The binder covers an exposed edge of a β-sheet in ribosomal RNA small subunit methyltransferase D from Pseudomonadota, along with a neighbouring helix and loops. All structures and binding effects here are calculated, and none is measured.

Target sequence: MAQANKGVNKLRIIGGEWRSRQLPFIDAPSLRPTPNRVRETLFNWLQGDIAGARCLDLFAGSGAIAFEALSRYAAEVVLVEMHKKAAKQLTENLSILEGESESRGLVVNQDALKYVASSPEPFDVIFLDPPYRKNFLPTVLDQVNSLALLKPGGVIYLEHEREESFDWSDWGLEVIKQSKAGQVMCFLLKKGA

Starting binder: SLLEYQREYFREFGRIYNQYYDGDNGIYSAYVEREDEYGRPRYYYMELQKIEDGYDLYAEELQ

The binder's first strand pairs with the backbone of target Ser103, Val107 and Asn109, while its helix lies over target Leu106. Each round swaps binder residues in the best design so far and is judged against that design.

## Round 1

What does p.Arg15Lys + p.Gly23Leu do? Predicted binding is much weaker, and the start is retained. Binder Arg15 hydrogen-bonds to the backbone of target Glu100, and loop residue Gly23 to that of target Asn109. The variant has no reliable pose, so neither swap can be singled out.

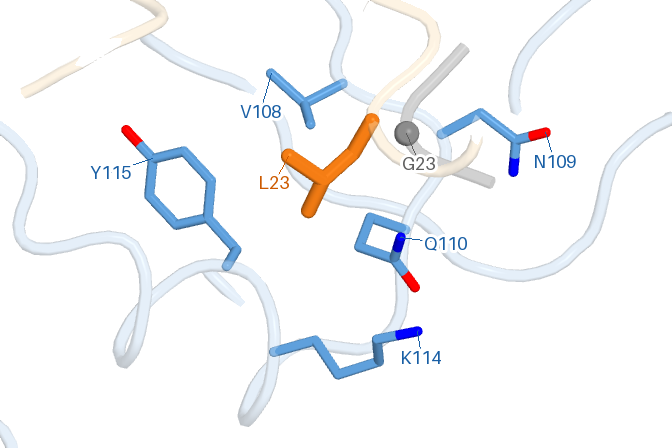
p.Gly23Leu near target Asn109 and Gln110, with the old side chain gray, the new orange and target residues blue. The close-ups each come from a single predicted structure, whose polar contacts are dashed; the discussion ignores those that don't recur across predictions.

## Round 2

How about p.Tyr21Phe, in the first strand? Computed binding holds level, so tyrosine stays. Both rings rest on target Val108 and preserve the backbone pairing with Val107 and Asn109, suggesting that the hydroxyl is dispensable.

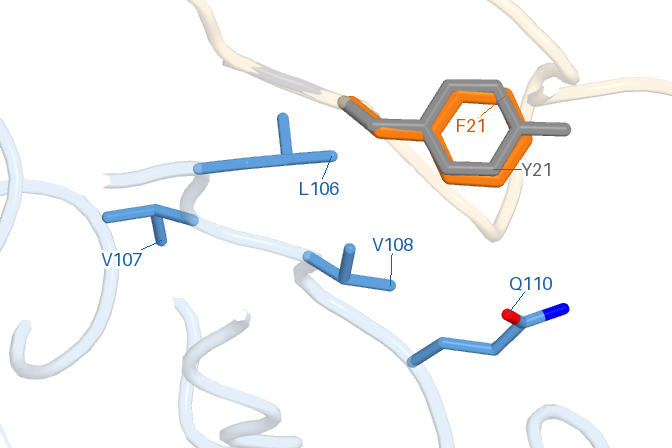
p.Tyr21Phe beside target Val107 and Val108.

## Round 3

What follows from p.Tyr9Gln, in the helix? Predicted affinity is higher, and the swap is kept. Neither residue makes steady contact with the target, so the contacts leave this gain unexplained.

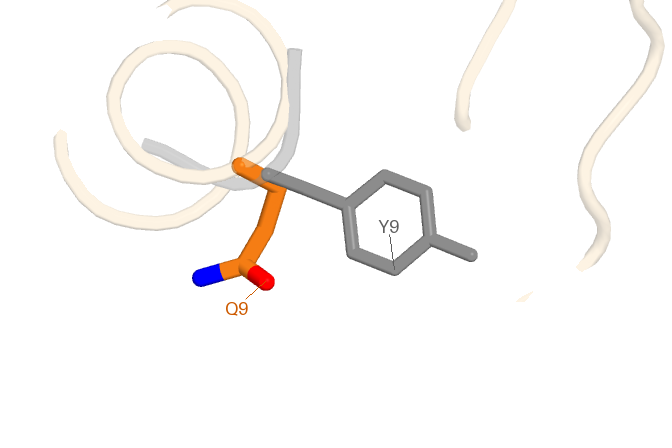
p.Tyr9Gln, with no target residue close enough to draw.

## Round 4

And p.Leu3Val + p.Gln19Glu? The modelled interaction is about the same, and neither is adopted. The shorter valine only grazes target Leu106, where leucine packed. Binder Glu19 still touches target Ser103 and Leu106, trading a hydrogen bond to the Gly105 backbone for one to Ser103.

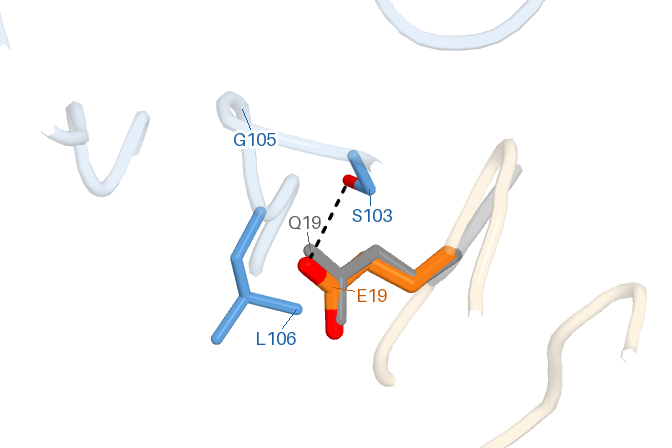
p.Gln19Glu beside target Ser103, Gly105 and Leu106.

## Round 5

Where does p.Leu3Ile + p.Arg15Asn lead? Predicted affinity is essentially unchanged, so the pair is set aside. Isoleucine finds other hydrophobic partners, target Val108 and Tyr115 in place of Leu106. Binder Asn15 still touches target Glu102 but loses arginine's hydrogen bond to Glu100.

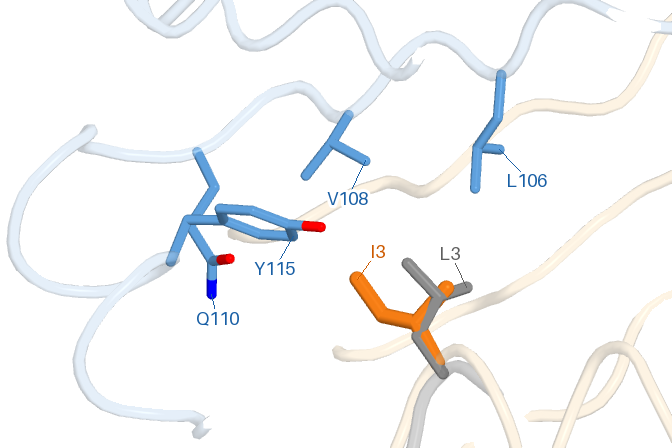
p.Leu3Ile among target Leu106, Val108 and Tyr115.

## Round 6

What comes of p.Ser1Asn + p.Asn18Arg + p.Gly23Tyr? Computed binding goes down sharply, and all are dropped. Binder Ser1 and Asn18 only brush the target, whereas Gly23 bonds to its Asn109 backbone. A bulky residue may distort that glycine loop, but with several swaps and no trustworthy pose, this is conjecture.

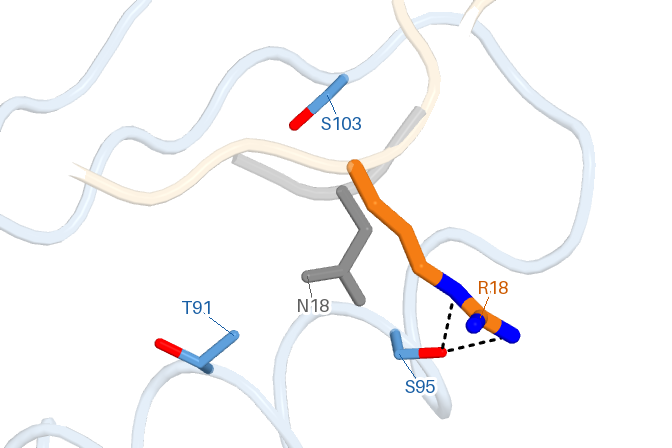
p.Asn18Arg near target Thr91, Ser95 and Ser103.

## Round 7

How does p.Ser1Thr + p.Arg7His + p.Gln19Thr fare? It is predicted to bind far more weakly and is discarded. No dependable pose emerges. Histidine, shorter and mostly neutral, is unlikely to reproduce binder Arg7's salt bridge to target Glu76, though either threonine could share the blame.

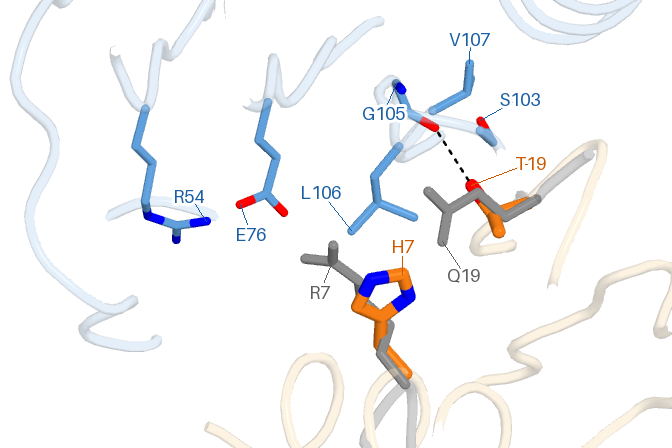
p.Gln19Thr and p.Arg7His near target Arg54, Glu76 and Leu106.

## Round 8

What about p.Leu3Gln + p.Glu4Asn, in the helix? The modelled interaction gets weaker, so both are left behind. Glutamine hydrogen-bonds to target Tyr115 instead of packing on Leu106. Asparagine loses glutamate's salt bridge to target Arg54 and scarcely reaches Glu121. Either loss could matter.

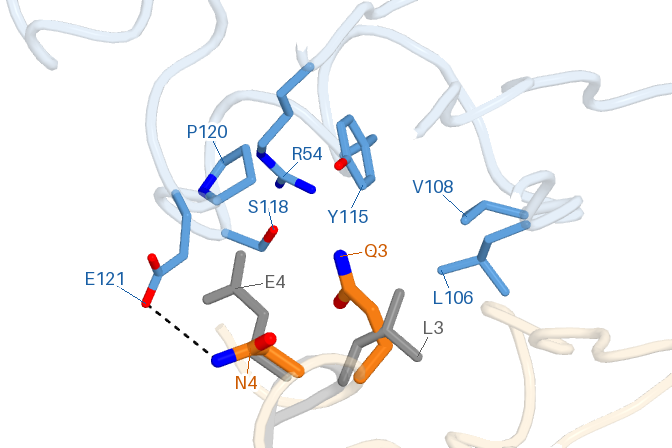
p.Glu4Asn and p.Leu3Gln near target Arg54, Leu106, Tyr115 and Glu121.

## Round 9

What happens with p.Tyr17Met + p.Asp22Gln + p.Asp24Ala? Predicted affinity is far lower, and none is kept. The original residues, in and just beyond the first strand, touch the target only lightly. The variant's placement is uncertain, and the contacts do not explain the drop.

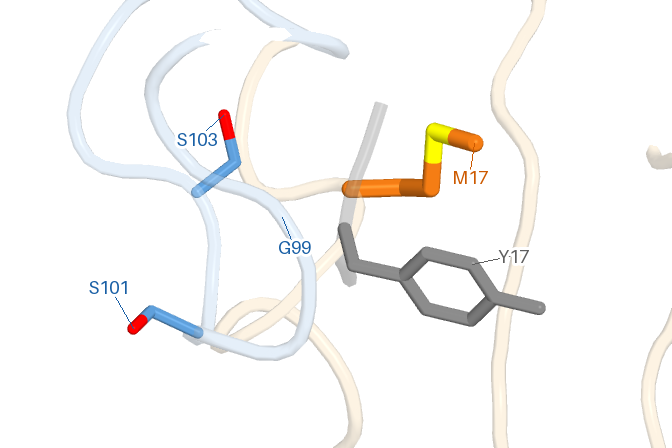
p.Tyr17Met laid onto the earlier design's pose, near target Gly99, Ser101 and Ser103.

## Round 10

How does p.Leu3Phe + p.Arg15Asn compare? Computed binding goes down, and the pair is rejected. Phenylalanine reaches target Leu106, Val108 and Tyr115, while binder Asn15 again loses the bond to target Glu100. Only position 3 differs from round 5, which implicates the ring, perhaps too bulky here despite its wider contact.

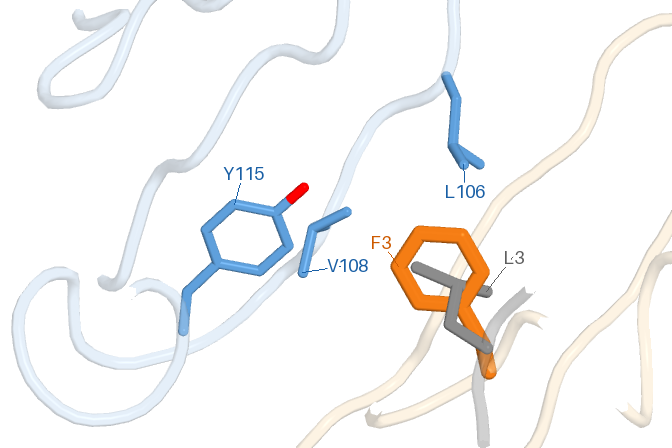
p.Leu3Phe against target Leu106, Val108 and Tyr115.

## Round 11

And p.Tyr21Met? Predicted binding is weaker, so tyrosine remains. Methionine keeps the backbone pairing and the contact with target Val108, but binder Leu3 leaves target Leu106 and binder Glu4 loses target Arg54. Since phenylalanine was tolerated, a ring here may help seat the helix.

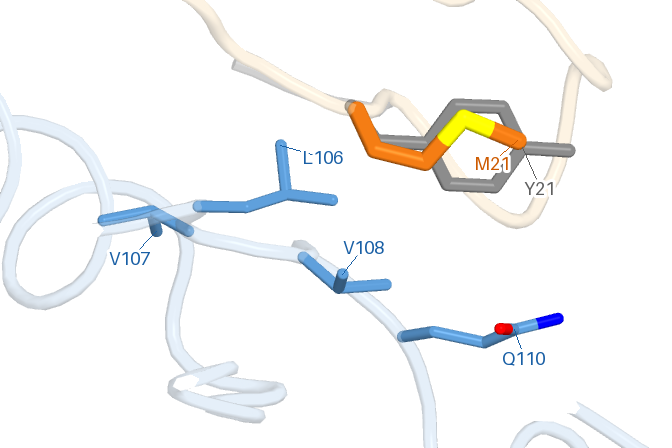
p.Tyr21Met beside target Leu106, Val107 and Val108.

## Round 12

What does p.Arg7Asp bring? The modelled interaction gets much weaker, and arginine stays. Despite sitting near the positive target Arg54, it forms a salt bridge with Glu76 and packs on Leu106. Aspartate makes no lasting contact, probably because it is too short and shares Glu76's charge.

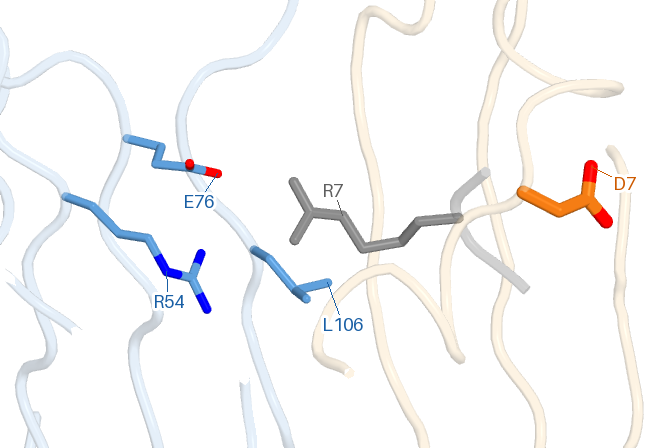
p.Arg7Asp near target Arg54, Glu76 and Leu106.

## Round 13

What of p.Glu33Leu + p.Tyr43Arg, in the second and third strands? This design is predicted to bind more tightly and becomes the best design so far. Neither old residue had a steady target contact. Now binder Arg43 forms a salt bridge with target Glu100, which binder Leu33 grazes. Adding positive and removing negative charge plausibly suits this acidic loop, though the swaps are not tested separately.

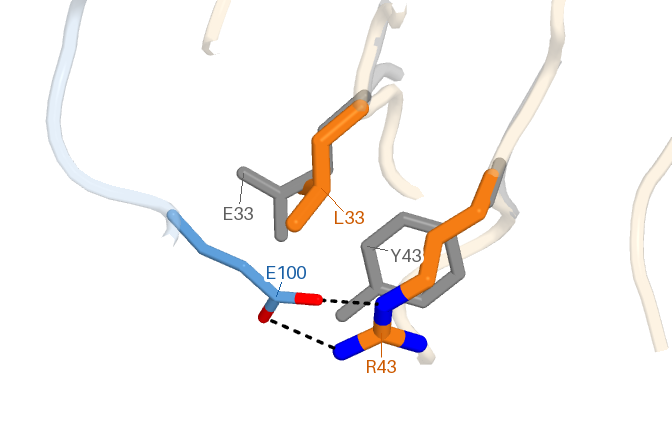
p.Tyr43Arg and p.Glu33Leu near target Glu100.

## Round 14

How does p.Gln19Arg turn out? Predicted affinity is much lower, so glutamine is retained. Arginine keeps its predecessor's contacts and adds a salt bridge to target Glu76. However, binder Arg7 leaves target Leu106, and binder Asn18 and Tyr20 lose hydrogen bonds to target Thr91 and Asn109. The newcomer may compete with Arg7 and unsettle the strand.

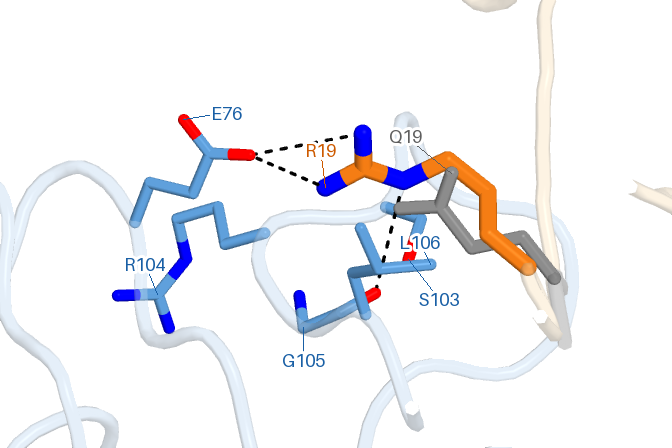
p.Gln19Arg near target Glu76, Ser103 and Leu106.

## Round 15

And p.Glu35Asp, in the second strand? Computed binding stays about level, and the swap is not taken up. The charge is conserved, and neither side chain steadily touches the target.

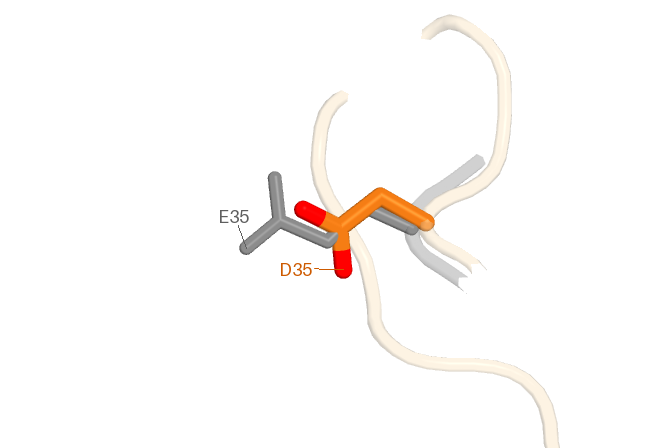
p.Glu35Asp, with no target residue within drawing range.

## Round 16

What results from p.Ser1Asn + p.Ala59Met + p.Glu61Arg? Predicted binding is far weaker, and the set is dropped. Asparagine hydrogen-bonds to the side chain and backbone of target Ser118, which serine only skimmed. The other swaps, in the fourth strand, make no steady target contact, so the interface offers no explanation.

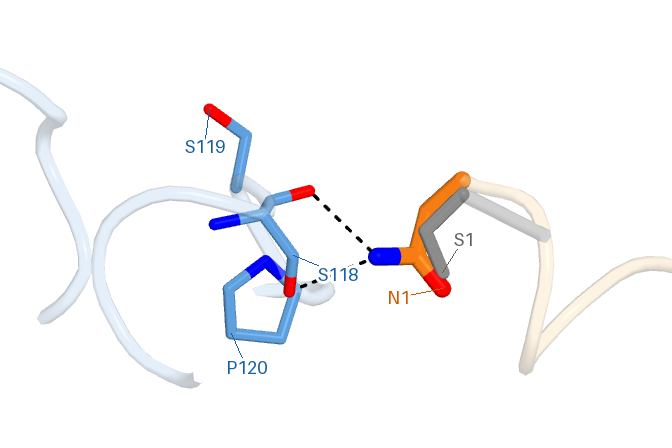
p.Ser1Asn beside target Ser118, Ser119 and Pro120.

## Round 17

What about p.Ser1Asn + p.Leu2Val + p.Tyr38Asp? The modelled interaction gets stronger, and all three are carried forward. Binder Asn1 again bonds to target Ser118, while positions 2 and 38 have no steady contact before or after. Those bonds may help, but they also appear in round 16, so asparagine alone cannot be credited.

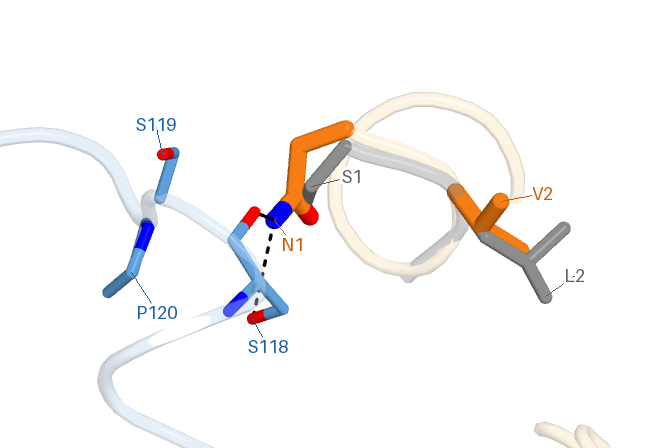
p.Ser1Asn and p.Leu2Val near target Ser118, Ser119 and Pro120.

## Round 18

Where does p.Glu4Asp + p.Gly23Asp + p.Arg43Tyr lead? Computed binding goes down steeply, and none is adopted. Binder Asp23 gains a salt bridge to target Lys114 and a hydrogen bond to Gln110. Binder Asp4 bonds to the backbone of target Glu121 but sits near its negative charge, and tyrosine forfeits the bridge to target Glu100. The first strand also loses hydrogen bonds, so the cause may be shared.

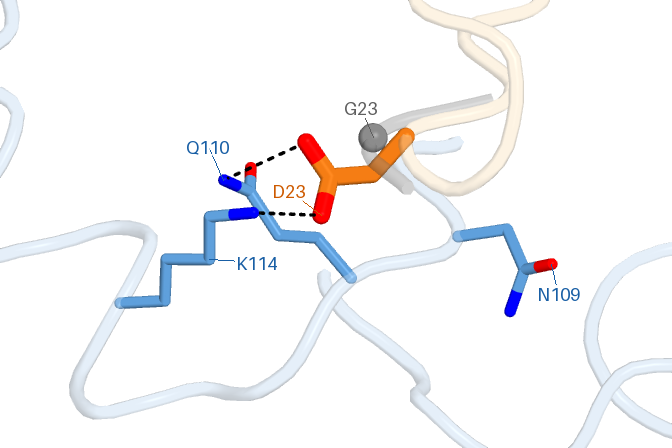
p.Gly23Asp beside target Asn109, Gln110 and Lys114.

## What this target wants

The best design overall comes from round 17 and carries p.Ser1Asn + p.Leu2Val + p.Tyr9Gln + p.Glu33Leu + p.Tyr38Asp + p.Tyr43Arg. It is predicted to bind far more tightly than the start, with a confidently modelled interface.

Final binder: NVLEYQREQFREFGRIYNQYYDGDNGIYSAYVLREDEDGRPRRYYMELQKIEDGYDLYAEELQ

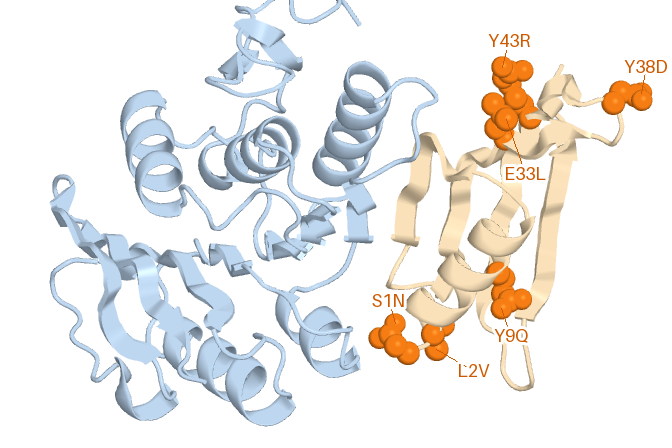
The final complex, with the target pale blue, the binder pale orange and side chains differing from the start as orange spheres.

The predictions favor a binder strand paired with the target's sheet edge through Ile16 and Tyr21, followed by Gly23. Position 21 wants an aromatic ring over target Val108, and position 19 suits glutamine or perhaps glutamate. Binder Tyr20, never varied, packs against the target helix at Ala87, Lys88 and Thr91.

In the binder helix, they favor a medium aliphatic side chain at position 3 and arginine at 7, facing target Glu76. Binder Arg43 opposite target Glu100 and binder Asn1 beside target Ser118 look useful, though each arrives with other swaps.

They argue against phenylalanine at 3, aspartate at 7, arginine at 19 and methionine at 21. Replacing Gly23 also looks risky: every variant that does so has much lower predicted affinity, although each carries other changes too.